# A nanobody at the tyrosine site of YqfC

A tyrosine on a short strand was the landmark of this site on YqfC, a sporulation protein from Bacillota. A glutamate lay in the loop just beyond it, and a second strand offered leucines nearby. The binder was a 124-residue nanobody, numbered here sequentially along its chain. Every structure and every effect on binding described below was computed rather than measured.

Target sequence: MDLRRGVSEALDLPKEIMLDLPLISLMGREEITIENHKGILTYGEESIRIGTKAGTLCIRGEDLGLKQLTTDVLVITGKVVALEFLT

Starting nanobody: QVQLVESGGGLVQTGDSLRLSCAASGRTSSISWMGWFRQAPGKERELVAAILVVNDVPYYADFAKGRFTISRDNAKNMLYLRMSSLKPEDTAVYYCAAMDIIKNLKNPENYDYWGQGTQVTVSS

The predicted pose of the binder on its target:
């Protein structure tokens, strides 16, 4: 019995689910862009937590600031040290 | 286009609490950060606390953590600063400020609107 065919077919997810995932882009270590965010949860100069469909995203760094915040796009500046999903 | 009017300052003693209020009026829909700055004689204006208007996420300067609370009443267009355990070092003019386009919240030059200031004096 080949289970790969069943798993492969089950992983064909709808585009709407895929489009709701966070898109995260880094420009060096000095700017990070998060698209499809669900809002800022906490803000500090060393740590920012952001809600996303994929879980809580934590940006760690130094002198972190907000450069842009729209419904869809969040741009954070500063010295980015780490990214992690907190689950 | 946005007007900010502070109230609630005064003379208090060490250990007292005080609540500052800031009434906002005008075209407030574009405001990103609202906050409180303070300036003591001979010192530079410094951020005390700020609040992200979209969802009320707060920021506190280190000296304010645990003693001060920033809050907002969106329906009344009010910003508050509750100050507790006041010390003589907290003596300053306190300013309400608001920022349109989001920028570094600690830099006073990034704030587009300012109140007239309210004096807080904490005696020994």
């Amino acid at each position: 019995m080949d289970l790969r065919r069943g798993v492969s077919e089950a992983l064909d997810l709808p585009k709407e689910i895929m489009l709701d995932l966070p898109l995260i882009s880094l420009m060096g270590r000095e700017e990070i862009t998060i698209e499809n965010h669900k809002g800022i949860l906490t803000y500090g100069e060393e740590s920012i937590r952001i809600g996303t469909k994929a879980g809580t995203l934590c940006i760690r760094g130094e002198d972190l600031g907000l450069k842009q915040l729209t419904t869809d796009v969040l741009v954070i500046t500063g010295k980015v040290v780490a990214l992690e999903f907190l689950t | 286009q946005v007007q900010l009017v502070e109230s609630g300052g005064g003379l208090v003693q060490t250990g007292d609490s005080l609540r500052l209020s800031c009434a906002a009026s005008g075209r407030t829909s574009s405001i990103s950060w609202m906050g409180w700055f303070r300036q003591a004689p001979g010192k530079e204006r410094e951020l005390v606390a700020a609040i992200l208007v979209v969802n009320d996420v707060p920021y506190y300067a280190d000296f304010a953590k645990g003693r001060f609370t920033i809050s907002r009443d969106n329906a009344k267009n009010m910003l508050y600063l509750r100050m507790s355990s006041l010390k003589p070092e907290d003596t300053a003019v306190y300013y309400c400020a608001a920022m349109d386009i989001i920028k570094n919240l600690k830099n006073p030059e990034n704030y587009d609107y300012w109140g007239q200031g309210t004096q807080v004096t904490v005696s020994s």

In the starting model, the target's Tyr43 was surrounded by the binder's Trp33 from CDR1, Val57 and Tyr59 from CDR2, and Leu105 from CDR3. The target's Glu45 made a hydrogen bond with the binder's Tyr59 and a salt bridge with its Lys106, while the binder's Trp33, Leu52 and Ile102 reached the strand running from Leu66 to Leu69. Each round altered the template, meaning the best design so far, and was judged against it.

## CDR2 and the stretch from Gly39 to Tyr43

In the first round, with Val57Ile in the binder, predicted affinity fell steeply. Val57 had lain along the target's Ile40, Leu41, Thr42 and Tyr43. Isoleucine adds only one carbon, yet the variant could not be placed reliably on the target, which suggested little spare room. The starting design remained the template.

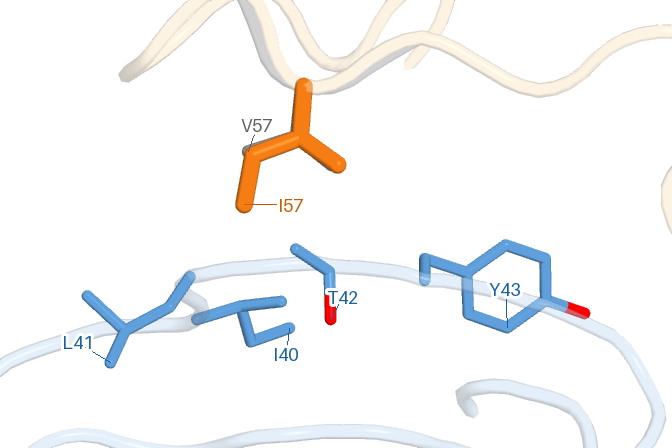
Val57Ile overlaid on the earlier pose, with the old side chain gray, the new one orange, and the target's Ile40 to Tyr43 blue. Throughout, dashed lines are the polar contacts of just the one model drawn; the text goes by what most predictions agree on, which may be fewer bonds.

When Asn55Tyr + Val57Ile was introduced in round 2, the modelled complex was tighter. Asn55 had made a hydrogen bond to the backbone of the target's Ile40; Tyr55 instead lay against Gly39, Ile40 and Leu69. Ile57 kept the valine's neighbours, and the binder's Lys106 lost its close packing with Glu45 but kept the salt bridge. Since Val57Ile alone had fared badly, the gain pointed to the tyrosine, whose ring probably suited the flat glycine and the nonpolar side chains beside it. This variant became the template.

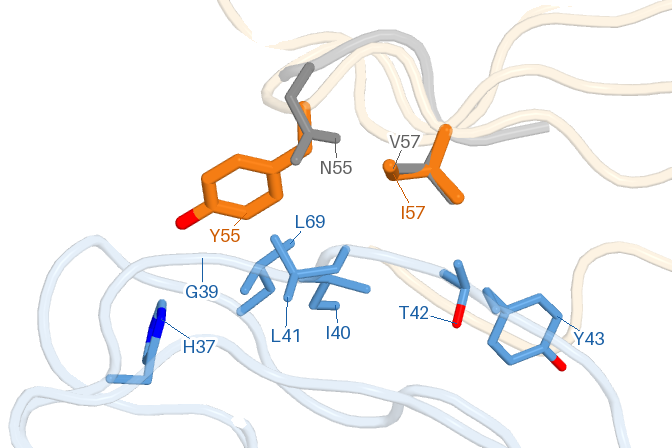
Asn55Tyr + Val57Ile beside the target's His37, Gly39 to Tyr43, and Leu69.

By the calculations, Ile57Trp + Leu105Ile in round 3 appeared to compromise binding severely. Both original residues had touched the target's Tyr43, from CDR2 and CDR3 respectively, and no dependable arrangement emerged without them. An indole at position 57 may have been too bulky against the strand, though this round could not separate the changes.

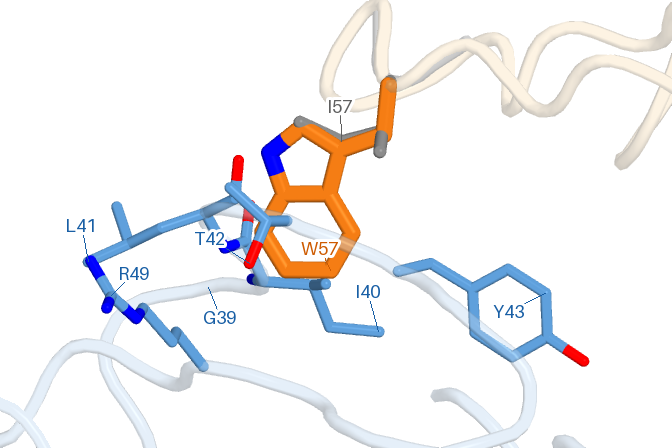
Ile57Trp overlaid on the earlier pose, near the target's Gly39 to Tyr43 and Arg49.

As for Leu52Phe + Tyr55Asn in round 4, predicted binding got much worse. Leu52 had rested against the target's Leu66 and Leu69, and Tyr55 had spanned Ile40 and Leu69. The variant's position was uncertain. It recreated the Asn55 and Ile57 pairing of round 1, so the phenylalanine could not be singled out.

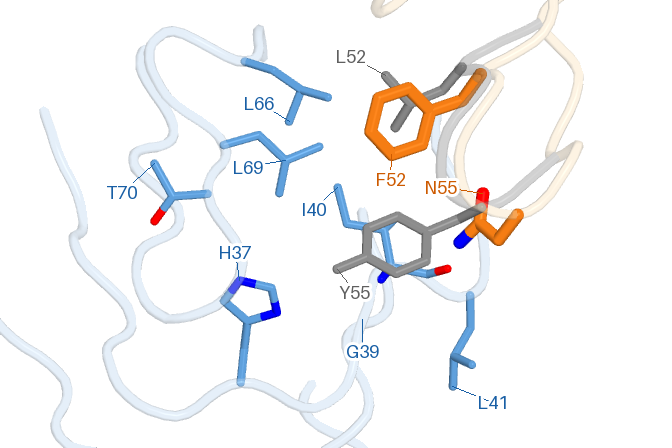
Leu52Phe + Tyr55Asn overlaid on the earlier pose, with target residues including Ile40, Leu66 and Leu69.

## CDR3 and CDR2 around Tyr43 and Glu45

Carrying Lys103Phe + Leu105Phe in round 5, the binder formed a far weaker predicted interaction than the template did. Lys103 had only grazed the target's Leu66, while Leu105 had leaned on Tyr43. Aromatic rings can pair well with such partners, but two in this short stretch of CDR3 left no convincing binding geometry.

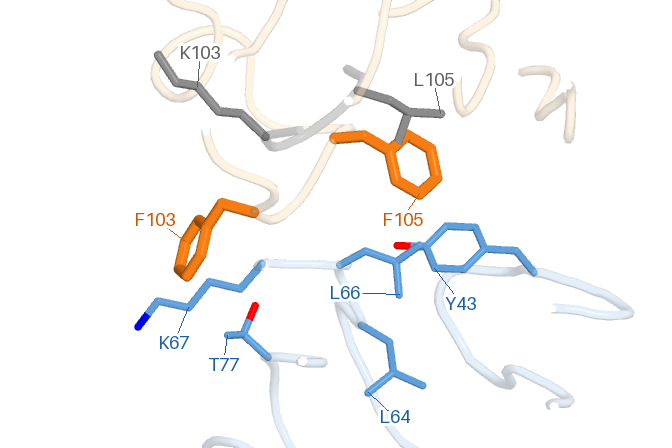
Lys103Phe + Leu105Phe with the target's Tyr43, Leu64, Leu66, Lys67 and Thr77.

After Tyr59Trp + Lys106Val in round 6, the complex was expected to form much less readily. The changes removed both the hydroxyl and the positive charge that had engaged the target's Glu45. No trustworthy model resulted, plausibly because the carboxylate had lost both of its polar partners.

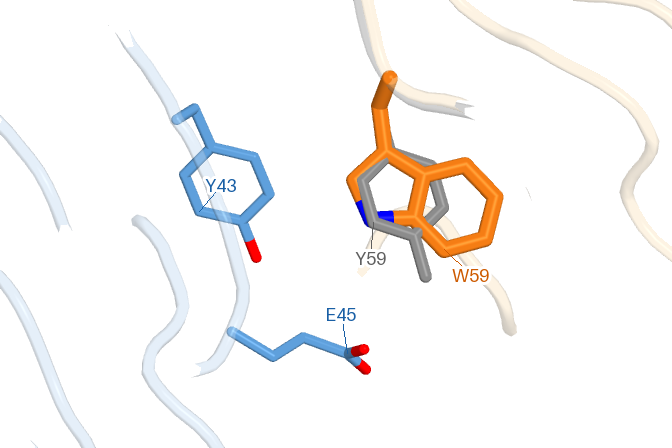
Tyr59Trp overlaid on the earlier pose, beside the target's Tyr43 and Glu45.

With Tyr55His + Tyr59Phe in round 7, computed affinity dropped sharply. Histidine offered a smaller, more polar ring to the target's Gly39, Ile40 and Leu69, and phenylalanine lacked the hydroxyl that had bonded to Glu45. Either loss could have mattered, and the variant found no settled placement.

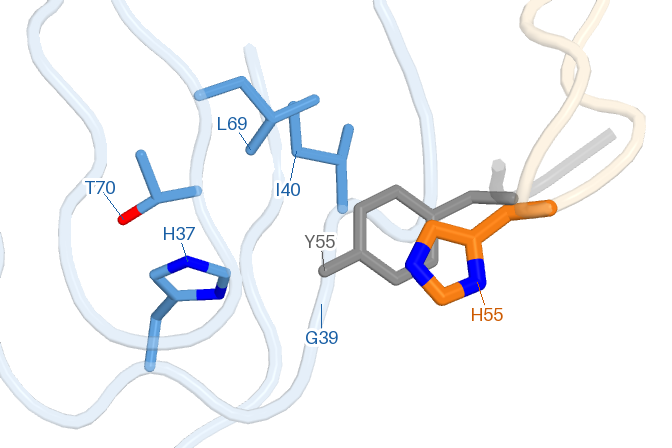
Tyr55His overlaid on the earlier pose, near the target's His37, Gly39, Ile40, Leu69 and Thr70.

When round 8 introduced Tyr55Asn + Lys103Phe, the predicted complex was far weaker. The binder gave up its ring over the target's Ile40 and Leu69 and added one where it had merely brushed Leu66. Its orientation was again unresolved, as in every variant that combined Asn55 with Ile57.

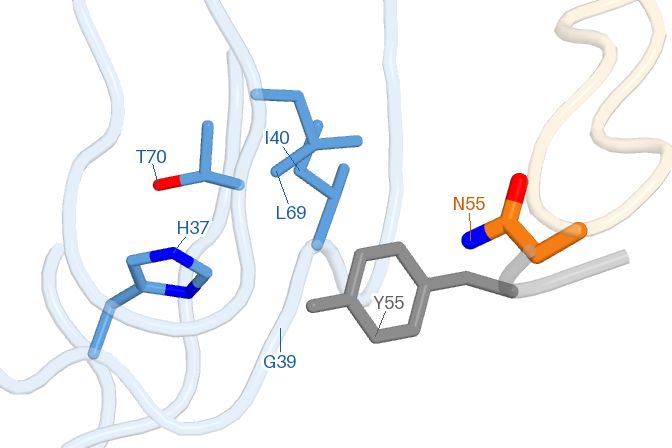
Tyr55Asn beside the target's His37, Gly39, Ile40, Leu69 and Thr70.

Tested alone in round 9, Leu105Phe appeared in the calculations to impair binding greatly. Phenylalanine still met the target's Tyr43, as leucine had, and the binder's Lys106 regained close contact with Glu45. The contacts therefore did not explain the loss, although this change could by itself have accounted for round 5.

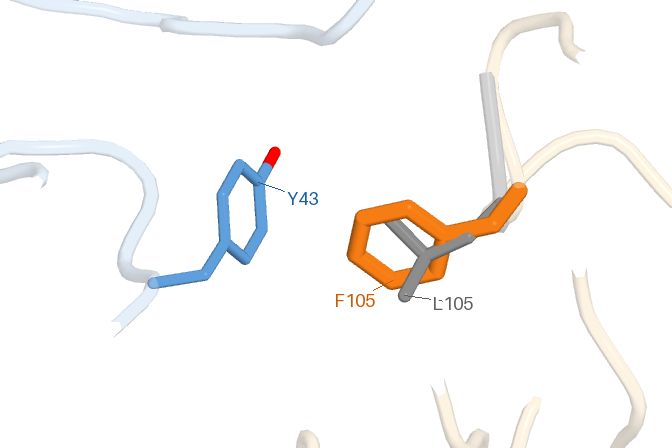
Leu105Phe next to the target's Tyr43.

In the case of Leu52Gly + Tyr59Phe in round 10, modelled binding became far poorer. Glycine removed the side chain that had covered the target's Leu66 and Leu69, and phenylalanine again gave up the hydrogen bond to Glu45. With a nonpolar and a polar contact lost together, and no credible structure to inspect, their shares remained unknown.

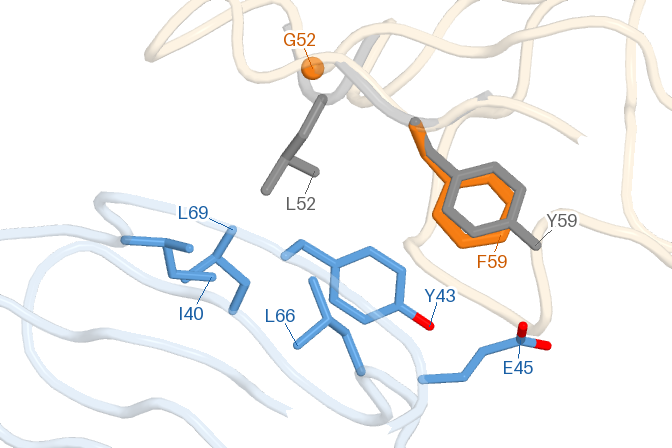
Leu52Gly + Tyr59Phe overlaid on the earlier pose, with the target's Ile40, Tyr43, Glu45, Leu66 and Leu69.

## The two target strands

Bearing Leu52Phe + Ile57Pro in round 11, the binder was predicted to hold the target far more weakly than the template did. Leu52 had faced the target's leucines and Ile57 the stretch from Ile40 to Tyr43. A larger ring and a backbone-restricting proline might each have distorted CDR2, but the model was too uncertain to tell.

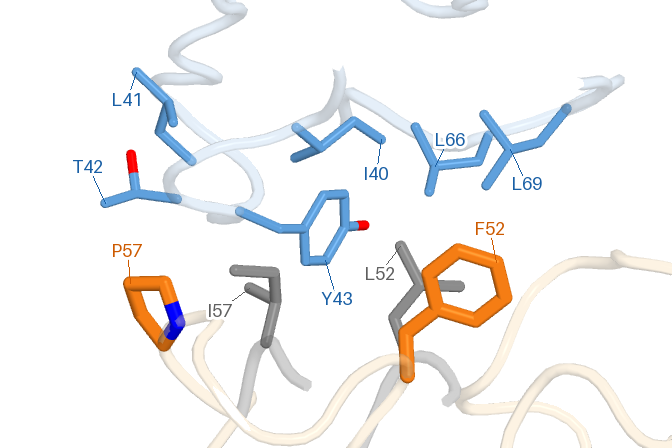
Leu52Phe + Ile57Pro overlaid on the earlier pose, near the target's Ile40 to Tyr43, Leu66 and Leu69.

Once the binder underwent Lys103Val in round 12, its complex was expected to form less readily, a plain loss but milder than the preceding ones. Valine, like lysine, made only glancing contact with the target's Leu66. The cause was not visible in the contacts and may have lain in the charge or shape of CDR3.

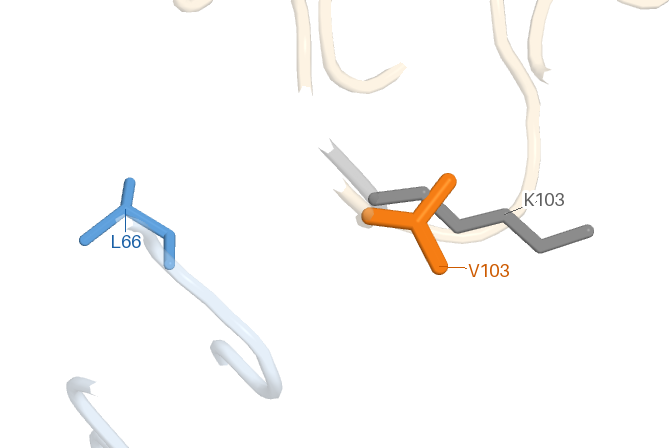
Lys103Val near the target's Leu66.

With Ile57Val + Tyr59Thr in round 13, predicted affinity fell a long way. Val57 touched the target's Ile40, Leu41 and Thr42 but no longer Tyr43. Thr59 lay against Tyr43 and hydrogen-bonded to its backbone, yet it lost Glu45, and the binder's Ile102 slipped off Gln68. The new backbone bond apparently did not make up for these losses.

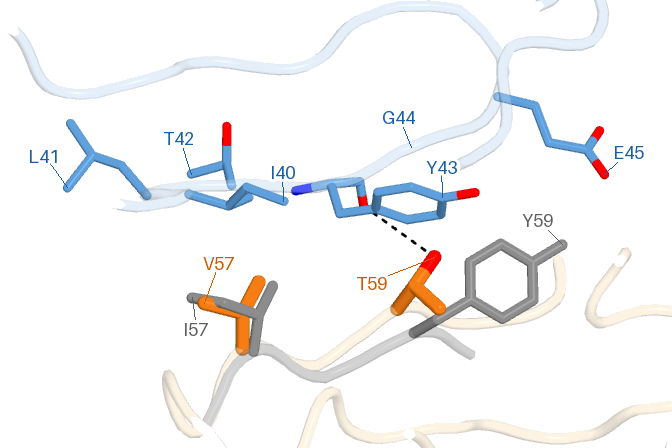
Ile57Val + Tyr59Thr along the target's Ile40 to Glu45.

When Ile57Tyr was introduced in round 14, the computed complex was much weaker. A ring replaced the compact side chain that had followed the target from Ile40 to Tyr43, and no reliable fit was found. As a lone change, it strengthened the inference that position 57 had little room for bulk.

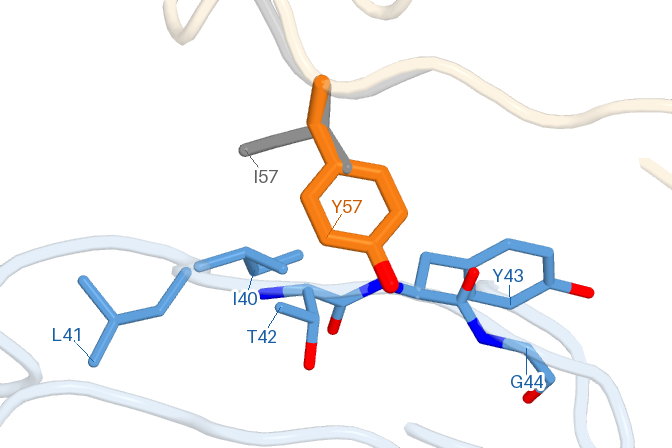
Ile57Tyr overlaid on the earlier pose, beside the target's Ile40 to Gly44.

According to the modelling, Leu105Ile in round 15 appeared to be roughly neutral. Isoleucine only skimmed the target's Tyr43, but contacts grew between the binder's Trp33 and Leu66, its Leu52 and Ile40, and its Lys106 and Glu45, perhaps in compensation. This tolerance pointed to the tryptophan as the likelier cause in round 3. The template kept Leu105.

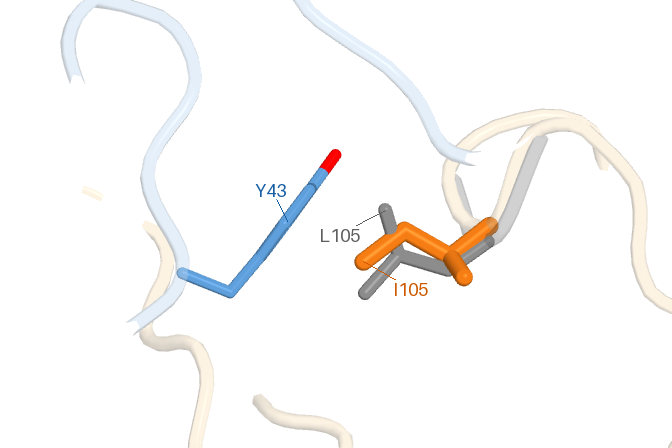
Leu105Ile next to the target's Tyr43.

## CDR1 and CDR2 from Leu69 to Glu45

Turning to Ile31Asn + Met99Ala in round 16, predicted binding got better. Neither original residue had touched the target consistently. Asn31 in CDR1 now lay against the target's Leu69, while Ala99 in CDR3 stayed out of contact; the binder's Trp33 gained contact with Leu66 as its Leu52 let go of it. The new contact may have helped, or the smaller alanine may have let the loops settle differently, but neither change was tested alone. Both passed into the template.

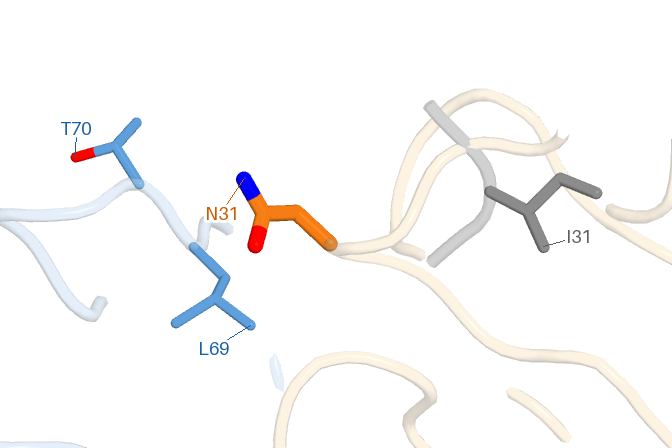
Ile31Asn near the target's Leu69 and Thr70, with the old binder overlaid on the new pose.

Carrying Ile57Val in round 17, the binder made a stronger predicted interaction than the template did. Valine kept the isoleucine's contacts from the target's Ile40 to Tyr43, and the binder's Leu52 now reached Ile40. The smaller side chain perhaps let CDR2 sit closer, in keeping with round 1. The result also cast suspicion on Tyr59Thr in round 13, although the background had differed. Val57 was carried forward.

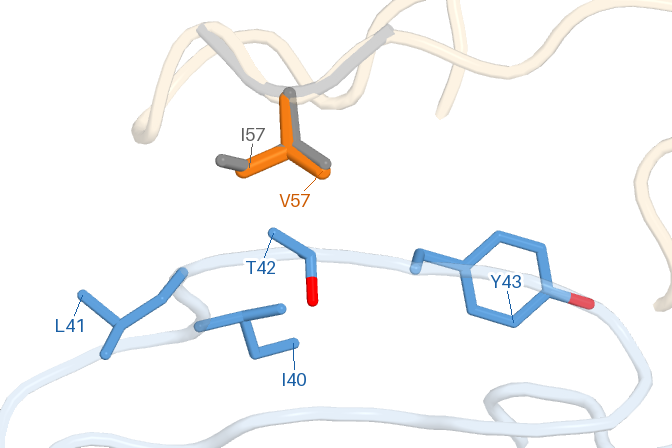
Ile57Val along the target's Ile40 to Tyr43.

After Tyr55Gln + Tyr59Lys in round 18, the complex was expected to form far less readily. Flexible polar chains replaced the ring over the target's Gly39, Ile40 and Leu69 and the ring beside Tyr43 and Glu45. Lysine could in principle have paired with the glutamate, but no well-defined complex appeared, perhaps because too much flat packing surface had gone.

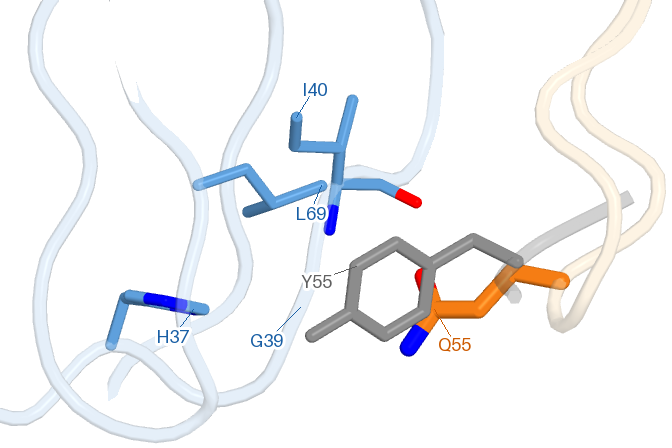
Tyr55Gln overlaid on the earlier pose, near the target's His37, Gly39, Ile40 and Leu69.

## The whole interface

The best design was that of round 17, which differed from the start by Ile31Asn + Asn55Tyr + Met99Ala. Its interface was modelled with confidence, and its predicted binding was far better than that of the starting nanobody.

Final nanobody: QVQLVESGGGLVQTGDSLRLSCAASGRTSSNSWMGWFRQAPGKERELVAAILVVYDVPYYADFAKGRFTISRDNAKNMLYLRMSSLKPEDTAVYYCAAADIIKNLKNPENYDYWGQGTQVTVSS

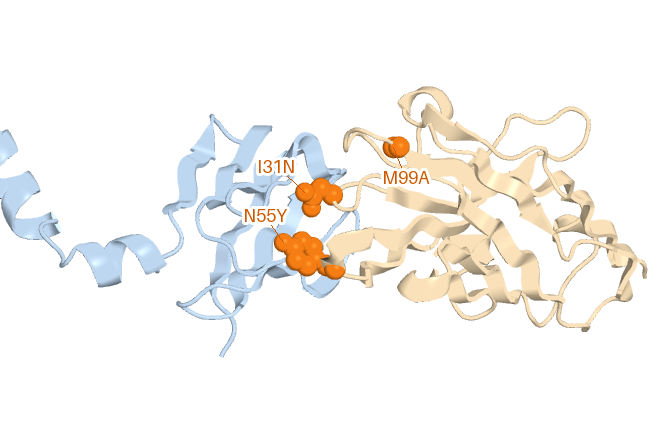
The final complex, with the target pale blue, the binder pale orange, and side chains that differ from the start as orange spheres.

The predictions favored a tyrosine at binder position 55, spread over the target's Gly39, Ile40 and Leu69, and a small, branched valine at 57 along Ile40 to Tyr43. At 105, beside Tyr43, leucine and isoleucine served about equally. The target's Glu45 appeared best met by the hydroxyl of Tyr59 and the charge of Lys106, and its nonpolar patch by Leu52, although these three binder residues were only ever replaced alongside other changes. The binder's Trp33 and Ile102 completed the cover of Tyr43 and the leucine strand but were never varied. Asn31 and Ala99 were favored as a pair.

The predictions argued against aromatic bulk at 57 or 105 and against trading Lys103 for a hydrophobic residue, and no variant that gave up either CDR2 tyrosine fared well. Overall, they favored compact aliphatic side chains against the target's strands, tyrosine rings at either end of the stretch from Gly39 to Glu45, and polar partners for the glutamate.